The target was the viral A-type inclusion protein from Marivirga.

Target sequence: MVKLYQLMFLCLISTAFISCTDSEKEVNSLKEEVIRIHDEVMPKMDEIMQLKKALKERESVLDSSQTEEMTAIHNHILHLDEADEEMMNWMRNYNASMENMTDEEKIEYLKNEKVAIQMVKQLMMSSITEAKTYLNQEKAE

Starting minibinder sequence: EDAELEELRRGVYFLLFWFRVESDDSNPEAEALRAAISYDTLDEMGRDELLAAAERLAEHFEELREEYERLKRRFGR

Computed backbone of the complex, before any changes:
Amino acid sequence: MVKLYQLMFLCLISTAFISCTDSEKEVNSLKEEVIRIHDEVMPKMDEIMQLKKALKERESVLDSSQTEEMTAIHNHILHLDEADEEMMNWMRNYNASMENMTDEEKIEYLKNEKVAIQMVKQLMMSSITEAKTYLNQEKAE
Amino acid sequence: EDAELEELRRGVYFLLFWFRVESDDSNPEAEALRAAISYDTLDEMGRDELLAAAERLAEHFEELREEYERLKRRFGR
Repeated sequence: MVKLYQLMFLCLISTAFISCTDSEKEVNSLKEEVIRIHDEVMPKMDEIMQLKKALKERESVLDSSQTEEMTAIHNHILHLDEADEEMMNWMRNYNASMENMTDEEKIEYLKNEKVAIQMVKQLMMSSITEAKTYLNQEKAE
Repeated sequence: EDAELEELRRGVYFLLFWFRVESDDSNPEAEALRAAISYDTLDEMGRDELLAAAERLAEHFEELREEYERLKRRFGR
């Protein structure tokens, strides 16, 4: 009787201890993954700036009658600017300290931030690819 | 000029982000820096102020020193 209750109590303590350790490892793993994604795509900000420069140079030699090409250039610049702004906003809003959060709250927060930074990555890469494709098409002449 | 200033500001945003991710919350010098340098203050800074902010961030976290030197080489006078 007493031995059985002691065994059950030890199992409960061991299970709770293992859960606490696992949640702390998950927090650290998620944080590392979020930062890794950010660091992977942050250098693409330089490419965005270079593409905007090239697009503005193309625009500068158009005359006022080339409204369709001017509109296409402005749309590519807009998409690059949106990607840049989303990365800057993500960094501004990222709660690095996660102060006053439990491990469970940190896990939920970091999962949401992982989705958010992955979406920023997709926006950056698509805007870059579209601008590059547009600029390369004009070299056929 | 305005484009170069914005490139510098983006570089300092990255330094501040890394500083906030890696700095020790219990360090009183780091706490003072977090109070003095924020994304809002960076948005209002000019070239010399941005370079000075980058230097202060890099003094407290050696991993940032190489990026600060890159910014200084490109955007310094």

All structures and binding outcomes described here were predicted by computation, and none was measured experimentally.

The first design made the binder replacements Glu7Met, Phe17Met, Arg20Tyr and Asp43Gly. Phe17 had nestled among target Ile35, His38, Trp90, Met91 and Tyr94, while Glu7 touched target Met49, Arg20 grazed target Tyr94 and Ala96, and Asp43 paired with target Arg92. Predicted affinity decreased sharply, and no reliable binding arrangement emerged. Losing the ring from that largely hydrophobic pocket was a plausible cause. The starting sequence remained the template, the best design so far and the basis for the next.

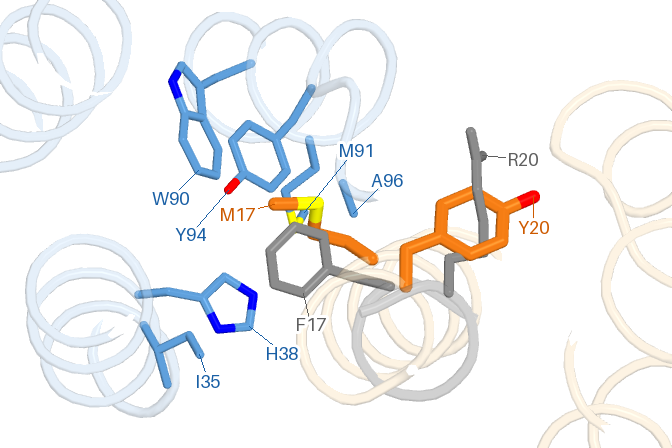
Phe17Met and Arg20Tyr, with old side chains in gray, new ones in orange, and target residues including Trp90 and Tyr94 in blue. These views use one predicted model apiece and draw its polar contacts as dashes; the discussion ignores those that don't recur across predictions.

Next came Glu7Arg, Phe14Met, Tyr39Arg and Asp40Ser. Binder Phe14 had rested against target His38 and Met42, while binder Tyr39 and Asp40, on the third helix, engaged target Arg92. The set was predicted to be very harmful, and the binder could not be placed with confidence. Adding positive charge and removing an acid beside that arginine may have caused repulsion.

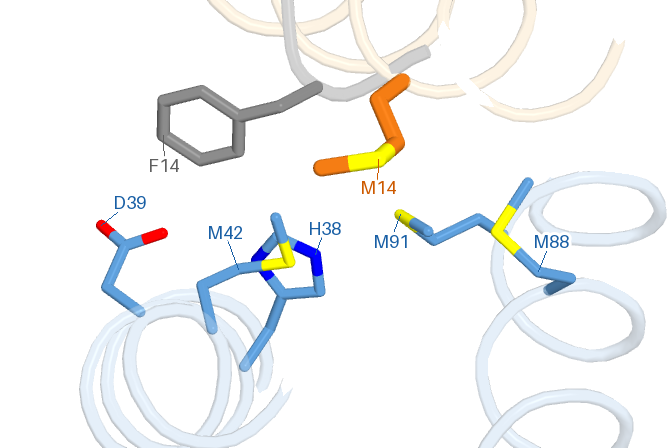
Phe14Met beside target His38 and Met42.

Arg10Lys, Tyr13Glu, Phe14Ile and Arg20Gln all lay on the binder's first helix. Arg10 had paired with target Asp84 and touched target Met45 and Met88, and Tyr13 had leaned on target Met88 and Met91. The modelled interaction got stronger, and this design became the template. In a shifted pose, Lys10 kept the salt bridge, Ile14 fitted among target Met42, Met88 and Met91, and Glu13 took over the pairing with target Arg92 from binder Asp40 and Asp43. A compact hydrophobic residue flanked by complementary charges probably suited this methionine patch, although no single replacement could be credited.

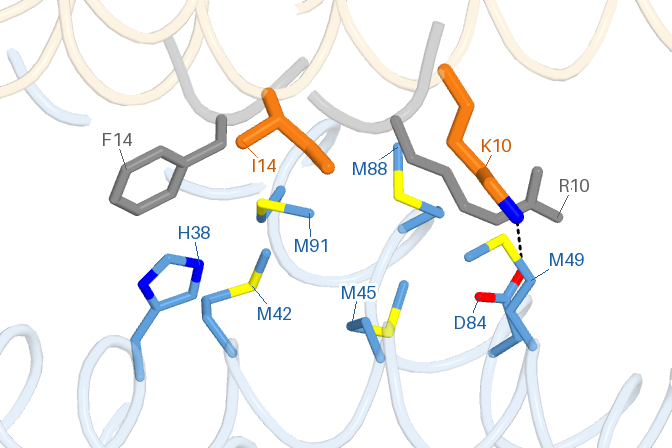
Phe14Ile and Arg10Lys with target Met42, Asp84, Met88 and Met91.

Of the binder residues changed by Glu22Lys, Arg34Leu, Tyr39Phe and Glu67Gly, only Tyr39 had steadily touched the target, at Arg92. Predicted affinity increased, and all four replacements were carried forward. Phe39 lay against the same arginine, suggesting that the hydroxyl was dispensable. Binder Trp18 gained contact with target Ile35, while binder Val21 lost target Tyr94. These small changes did not clearly explain the gain.

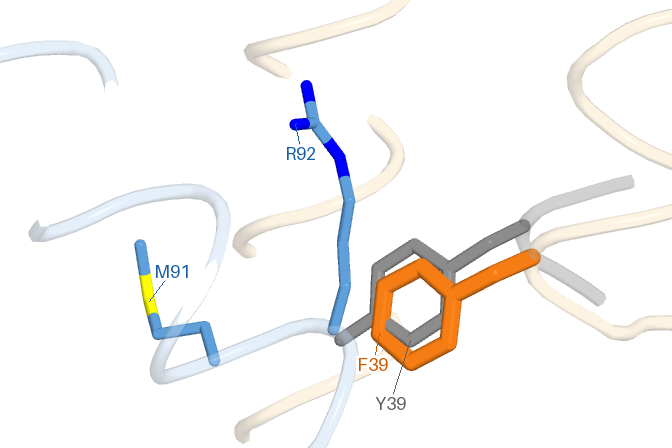
Tyr39Phe beside target Met91 and Arg92.

Phe17Met was then paired with Asp24Asn, changing the binder's pocket residue and a loop residue with no steady partner. The modelled interaction got much weaker. The binder shifted, Met17 settled on target Met88, Met91 and Arg92, and binder Glu13 lost its salt bridge. Asn24 only brushed target Lys31. A flexible methionine probably anchored the helix less well than the flat ring.

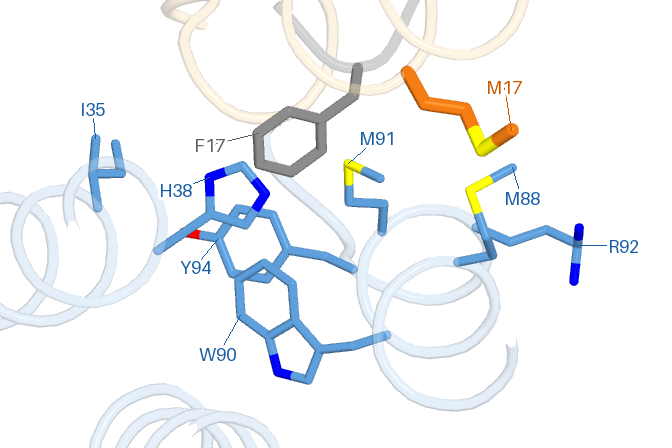
Phe17Met with target His38, Met88, Met91 and Arg92.

Another design combined Gln20His, Val21Ile, Asp24Glu and Phe39Ile. In the template, Gln20 skimmed target Tyr94 and Ala96, Val21 touched target Ile35, and Phe39 covered target Arg92. The combination was predicted to be harmful. As the binder moved, Ile21 reached target His38, Met91 and Tyr94, and Glu24 paired with target Lys31. These gains apparently did not offset losses at target Arg92, which no longer paired with binder Glu13 or held position 39.

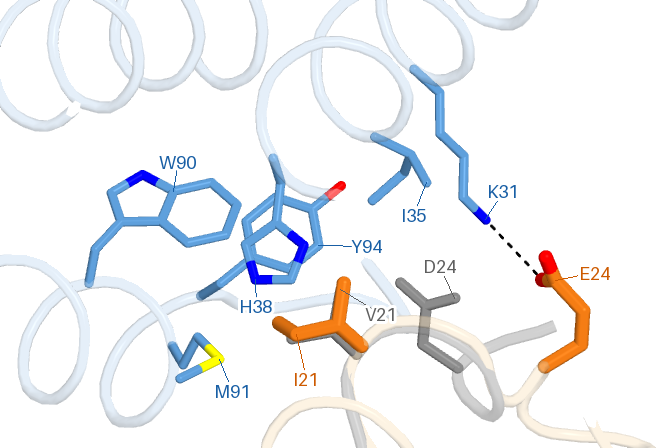
Val21Ile and Asp24Glu near target Lys31, His38 and Tyr94, with the old binder overlaid on the new pose.

Lys10Ala and Ile14Ala shortened the binder side chains that met target Asp84 and the methionine patch. Predicted affinity decreased greatly. Ala10 still touched target Met88 but could form no salt bridge, and Ala14 scarcely reached target Met42 and Met91. The charge pair, the hydrophobic bulk or both therefore seemed important.

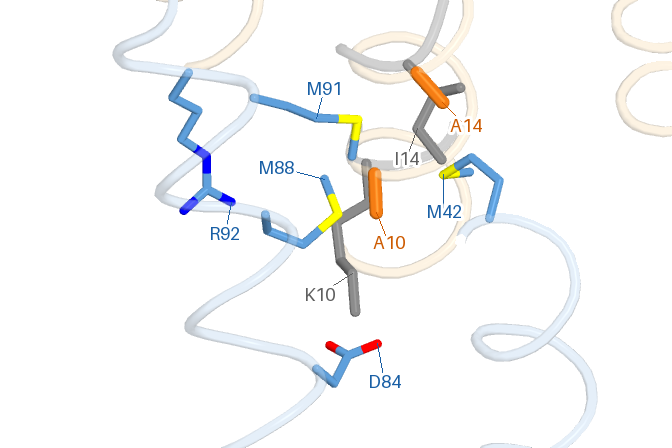
Ile14Ala and Lys10Ala facing target Met42, Asp84, Met88 and Met91.

Lys10Met, Glu13Lys, Phe17Ile and Asp24Glu altered the binder's partners for target Asp84 and Arg92, along with its pocket ring and loop. They were predicted to be severely harmful, and no dependable complex was obtained. Neither original salt bridge could form, and Lys13 may have repelled target Arg92.

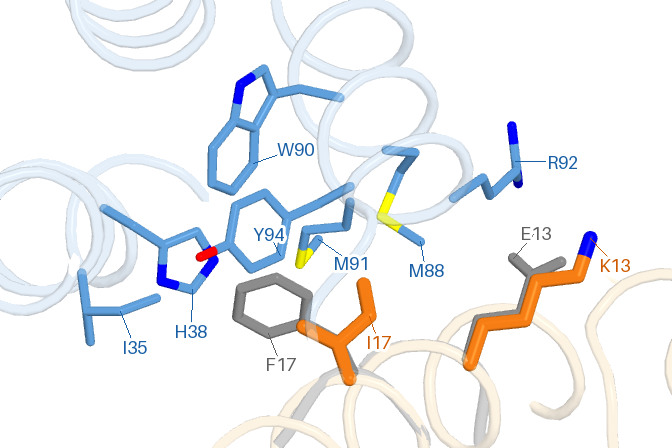
Phe17Ile and Glu13Lys overlaid on the template's pose, near target Trp90, Met91 and Arg92.

With Lys10Arg and Val21Trp, the binder residues touching target Asp84 and Ile35 both grew. The modelled interaction became far weaker, and its geometry was uncertain. Because arginine had paired with that aspartate in the starting design, crowding by tryptophan seemed the likelier cause.

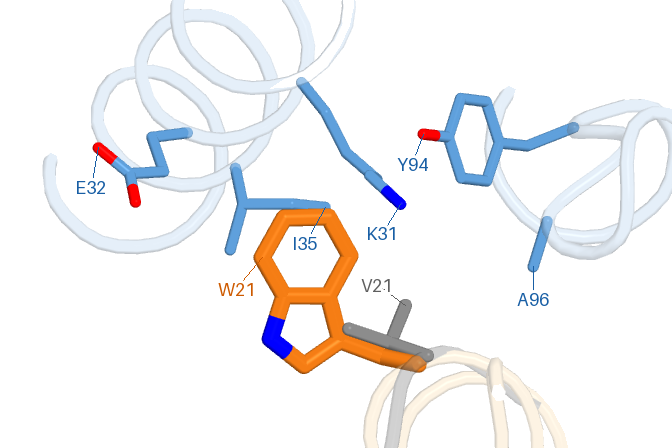
Val21Trp overlaid on the template's pose, beside target Ile35 and Tyr94.

The next design carried Phe17Val, Trp18His, Gln20Leu and Asp24Ile. Beside the pocket ring, binder Trp18 had spanned target Ile35, His38 and Asp39. A large decrease in predicted affinity followed, with no convincing placement. Shrinking both neighboring aromatic residues probably removed too much packing surface.

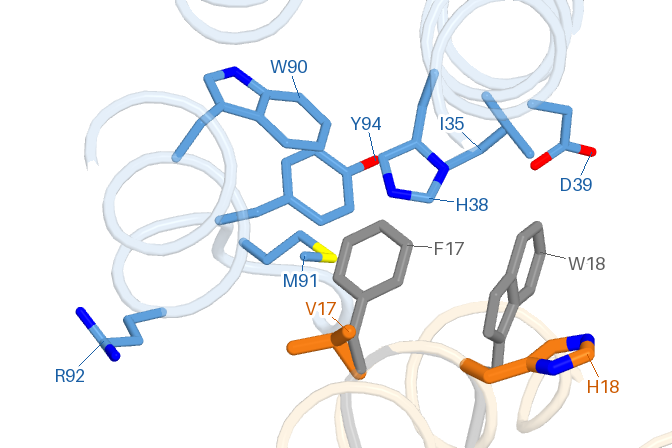
Phe17Val and Trp18His overlaid on the template's pose, with target Ile35, His38, Asp39 and Trp90.

Glu13Gln, Ile14Leu, Val21Tyr and Phe39Tyr changed binder residues that had met target Arg92, the methionine patch and target Ile35. Together they were predicted to be very harmful. No trustworthy pose was available to explain why, but the lost charge at 13 and added bulk at 21 were reasonable suspects.

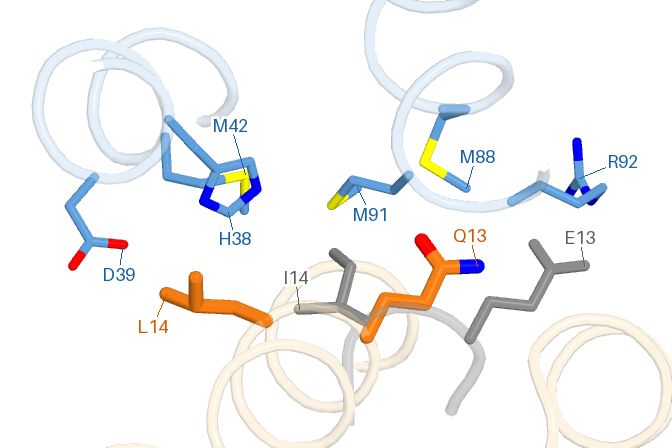
Ile14Leu and Glu13Gln near target Met42, Met88 and Arg92.

Lys10Ser, Ile14Val, Phe17Tyr and Phe39Ala trimmed the binder's partners for target Asp84, the methionines and Arg92, and added a hydroxyl to the pocket ring. The modelled interaction weakened greatly. In a displaced pose, Tyr17 hydrogen-bonded to the backbone of target Tyr94 and Ala96, and Ser10 to target Arg92. The new bonds apparently could not repay the lost pocket packing and the lost salt bridges at binder positions 10 and 13.

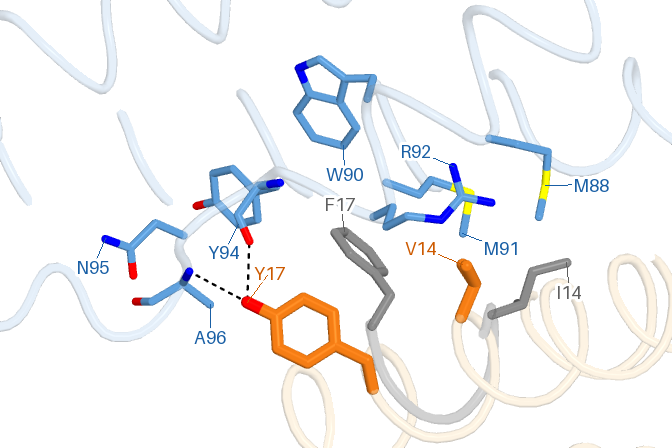
Phe17Tyr and Ile14Val with target Met88, Met91, Tyr94 and Ala96.

In the design with Glu13Tyr, Phe17Trp, Asp24Lys and Phe39Tyr, the binder's pocket residue changed together with those flanking target Arg92. Predicted affinity decreased steeply. Trp17 kept most pocket contacts but missed target Ile35, and Tyr13 touched target Met88 without replacing the salt bridge. Larger rings seemed a poor substitute for matched shape and charge.

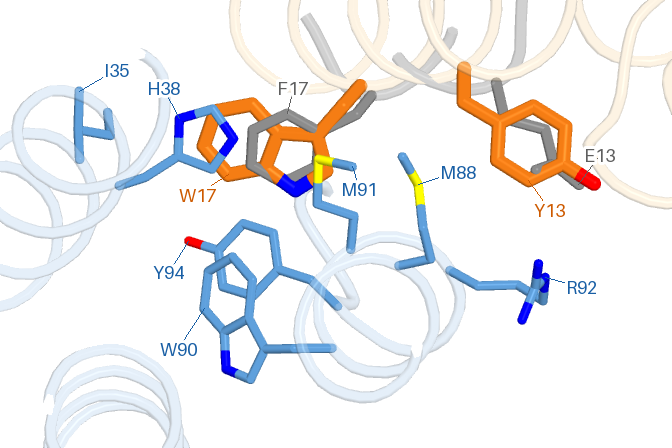
Phe17Trp and Glu13Tyr among target His38, Met88, Trp90 and Arg92.

Lys10Met, Glu13Asp, Ile14Leu and Phe39Trp affected the binder's contacts with target Asp84, Arg92 and the methionine patch. They were predicted to be highly harmful, leaving the binding geometry unresolved. Methionine could not supply the charge at 10, and the shorter acid at 13 may have struggled to reach its partner.

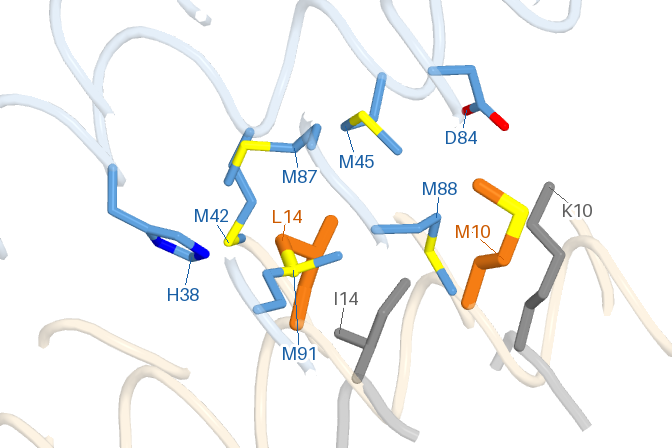
Ile14Leu and Lys10Met near target Met42, Asp84 and Met88.

Phe17Leu and Gln20Ile replaced the binder's pocket ring and the glutamine that skimmed target Tyr94 and Ala96. The pair was predicted to be harmless but offered no clear gain, so the template stayed. Leu17 moved onto target Met88, Met91 and Arg92. In the shifted pose, binder Glu7 paired with target Lys53 and binder Trp18 hydrogen-bonded to target Asp39, perhaps compensating for packing lost in the pocket and around binder Ile14.

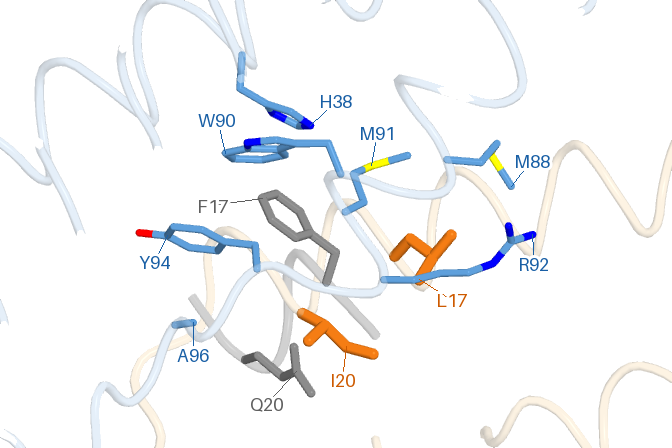
Phe17Leu and Gln20Ile with target Met88, Met91, Arg92 and Ala96.

Glu13Val, Phe17His, Gln20Lys and Val21Glu ran along the binder face that met target Arg92, the pocket and target Ile35. The modelled interaction got far weaker, with no well-defined arrangement. Polar groups at 17 and 21 were probably costly to bury, and valine at 13 could make no salt bridge.

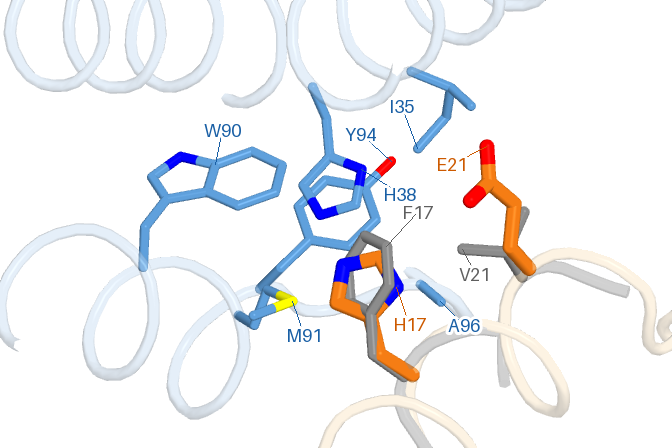
Phe17His and Val21Glu overlaid on the template's pose, near target Ile35, Trp90 and Tyr94.

Ser23Ala, in a binder loop, and Ala30Val, in its second helix, changed residues with no lasting target contact. They were predicted to be helpful and entered the template. Neither new residue engaged the target, but binder Trp18 traded its packing against target Ile35 and Asp39 for contact with target Met42 and a hydrogen bond to that aspartate. Binder Val21 also regained target Tyr94. The benefit was presumably indirect, perhaps through how the binder's helices were supported.

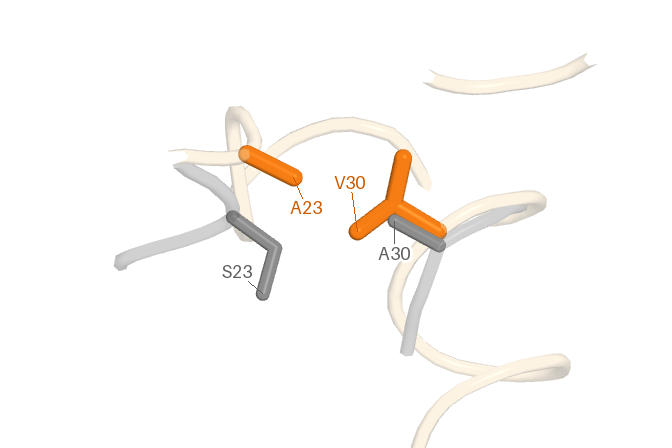
Ser23Ala and Ala30Val, with the old binder overlaid on the new pose and no target residue near enough to draw.

Lys10Glu, Glu13Asp, Phe17Tyr and Phe39Leu were made on this template, where Lys10 and Glu13 held their salt bridges, Phe17 filled the pocket, and Phe39 touched target Met91 and Arg92. Predicted affinity decreased sharply, and no credible pose was found. An acid at 10 would be expected to repel target Asp84, although the other replacements may have contributed.

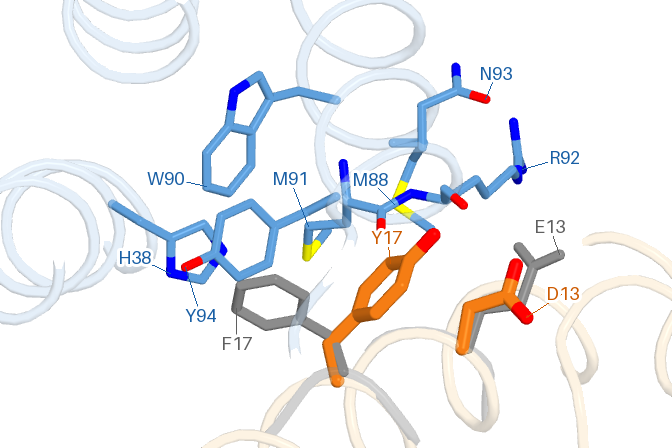
Phe17Tyr and Glu13Asp overlaid on the template's pose, with target Trp90, Arg92 and Tyr94.

Glu13Gln, Phe17Tyr, Lys22Glu and Phe39Tyr changed the same two binder rings, along with Glu13, paired with target Arg92, and Lys22, by now paired with target Asp39. The modelled interaction became much weaker, and the binder's position was uncertain. Neutralizing one charge and reversing the other probably hurt, as the hydroxyl in the pocket may have done.

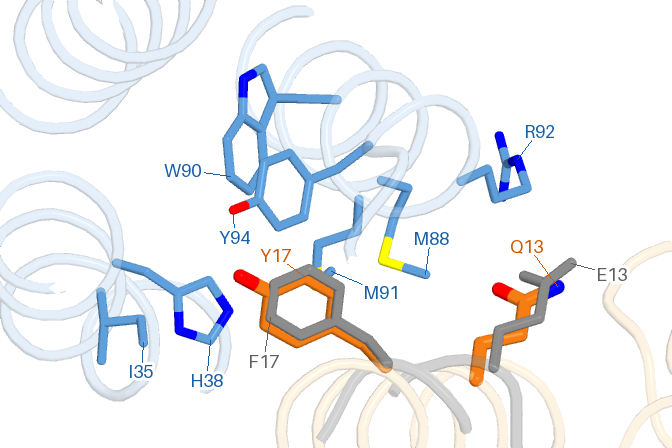
Phe17Tyr and Glu13Gln near target His38, Met91, Arg92 and Tyr94.

The best design overall was the template completed by Ser23Ala and Ala30Val. It also carried Arg10Lys, Tyr13Glu, Phe14Ile, Arg20Gln, Glu22Lys, Arg34Leu, Tyr39Phe and Glu67Gly. Its predicted affinity was far higher than that of the starting design, and its interface was modelled with confidence.

Final sequence: EDAELEELRKGVEILLFWFQVKADDSNPEVEALLAAISFDTLDEMGRDELLAAAERLAEHFEELREGYERLKRRFGR

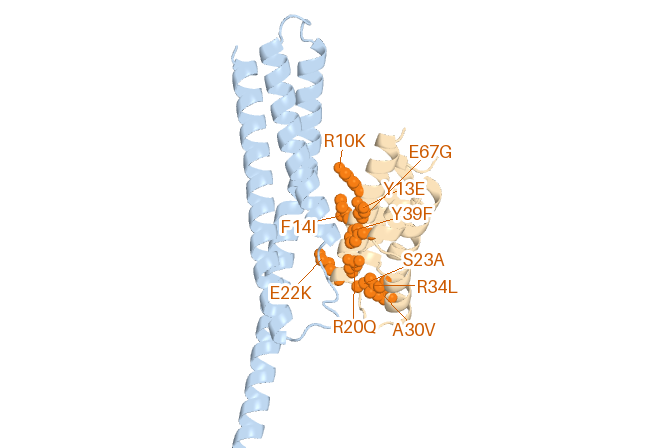
The whole final complex, with the target pale blue, the binder pale orange and side chains that differ from the start as orange spheres.

Against this target, the predictions favored a binder helix with a hydrophobic center and complementary charges at its edges. Ile14 fitted the target's Met42, Met88 and Met91, and Phe17 filled the pocket of target Ile35, His38, Trp90, Met91 and Tyr94. Trp18 combined packing with a hydrogen bond to target Asp39, a small Val21 met target Ile35 and Tyr94, and Phe39 reached from the third helix to cover target Met91 and Arg92. Around them, binder Lys10, Glu13 and Lys22 paired with target Asp84, Arg92 and Asp39, respectively.

The predictions disfavored designs that removed or reversed those charges, shrank binder Ile14 or Trp18, or put a bulky or charged residue at 21. Phenylalanine was the safest choice at 17, where only leucine, accompanied by Ile20 and a shifted pose, matched it. Because replacements always came in groups, these preferences were inferred from combinations, and positions away from the interface were also predicted to matter.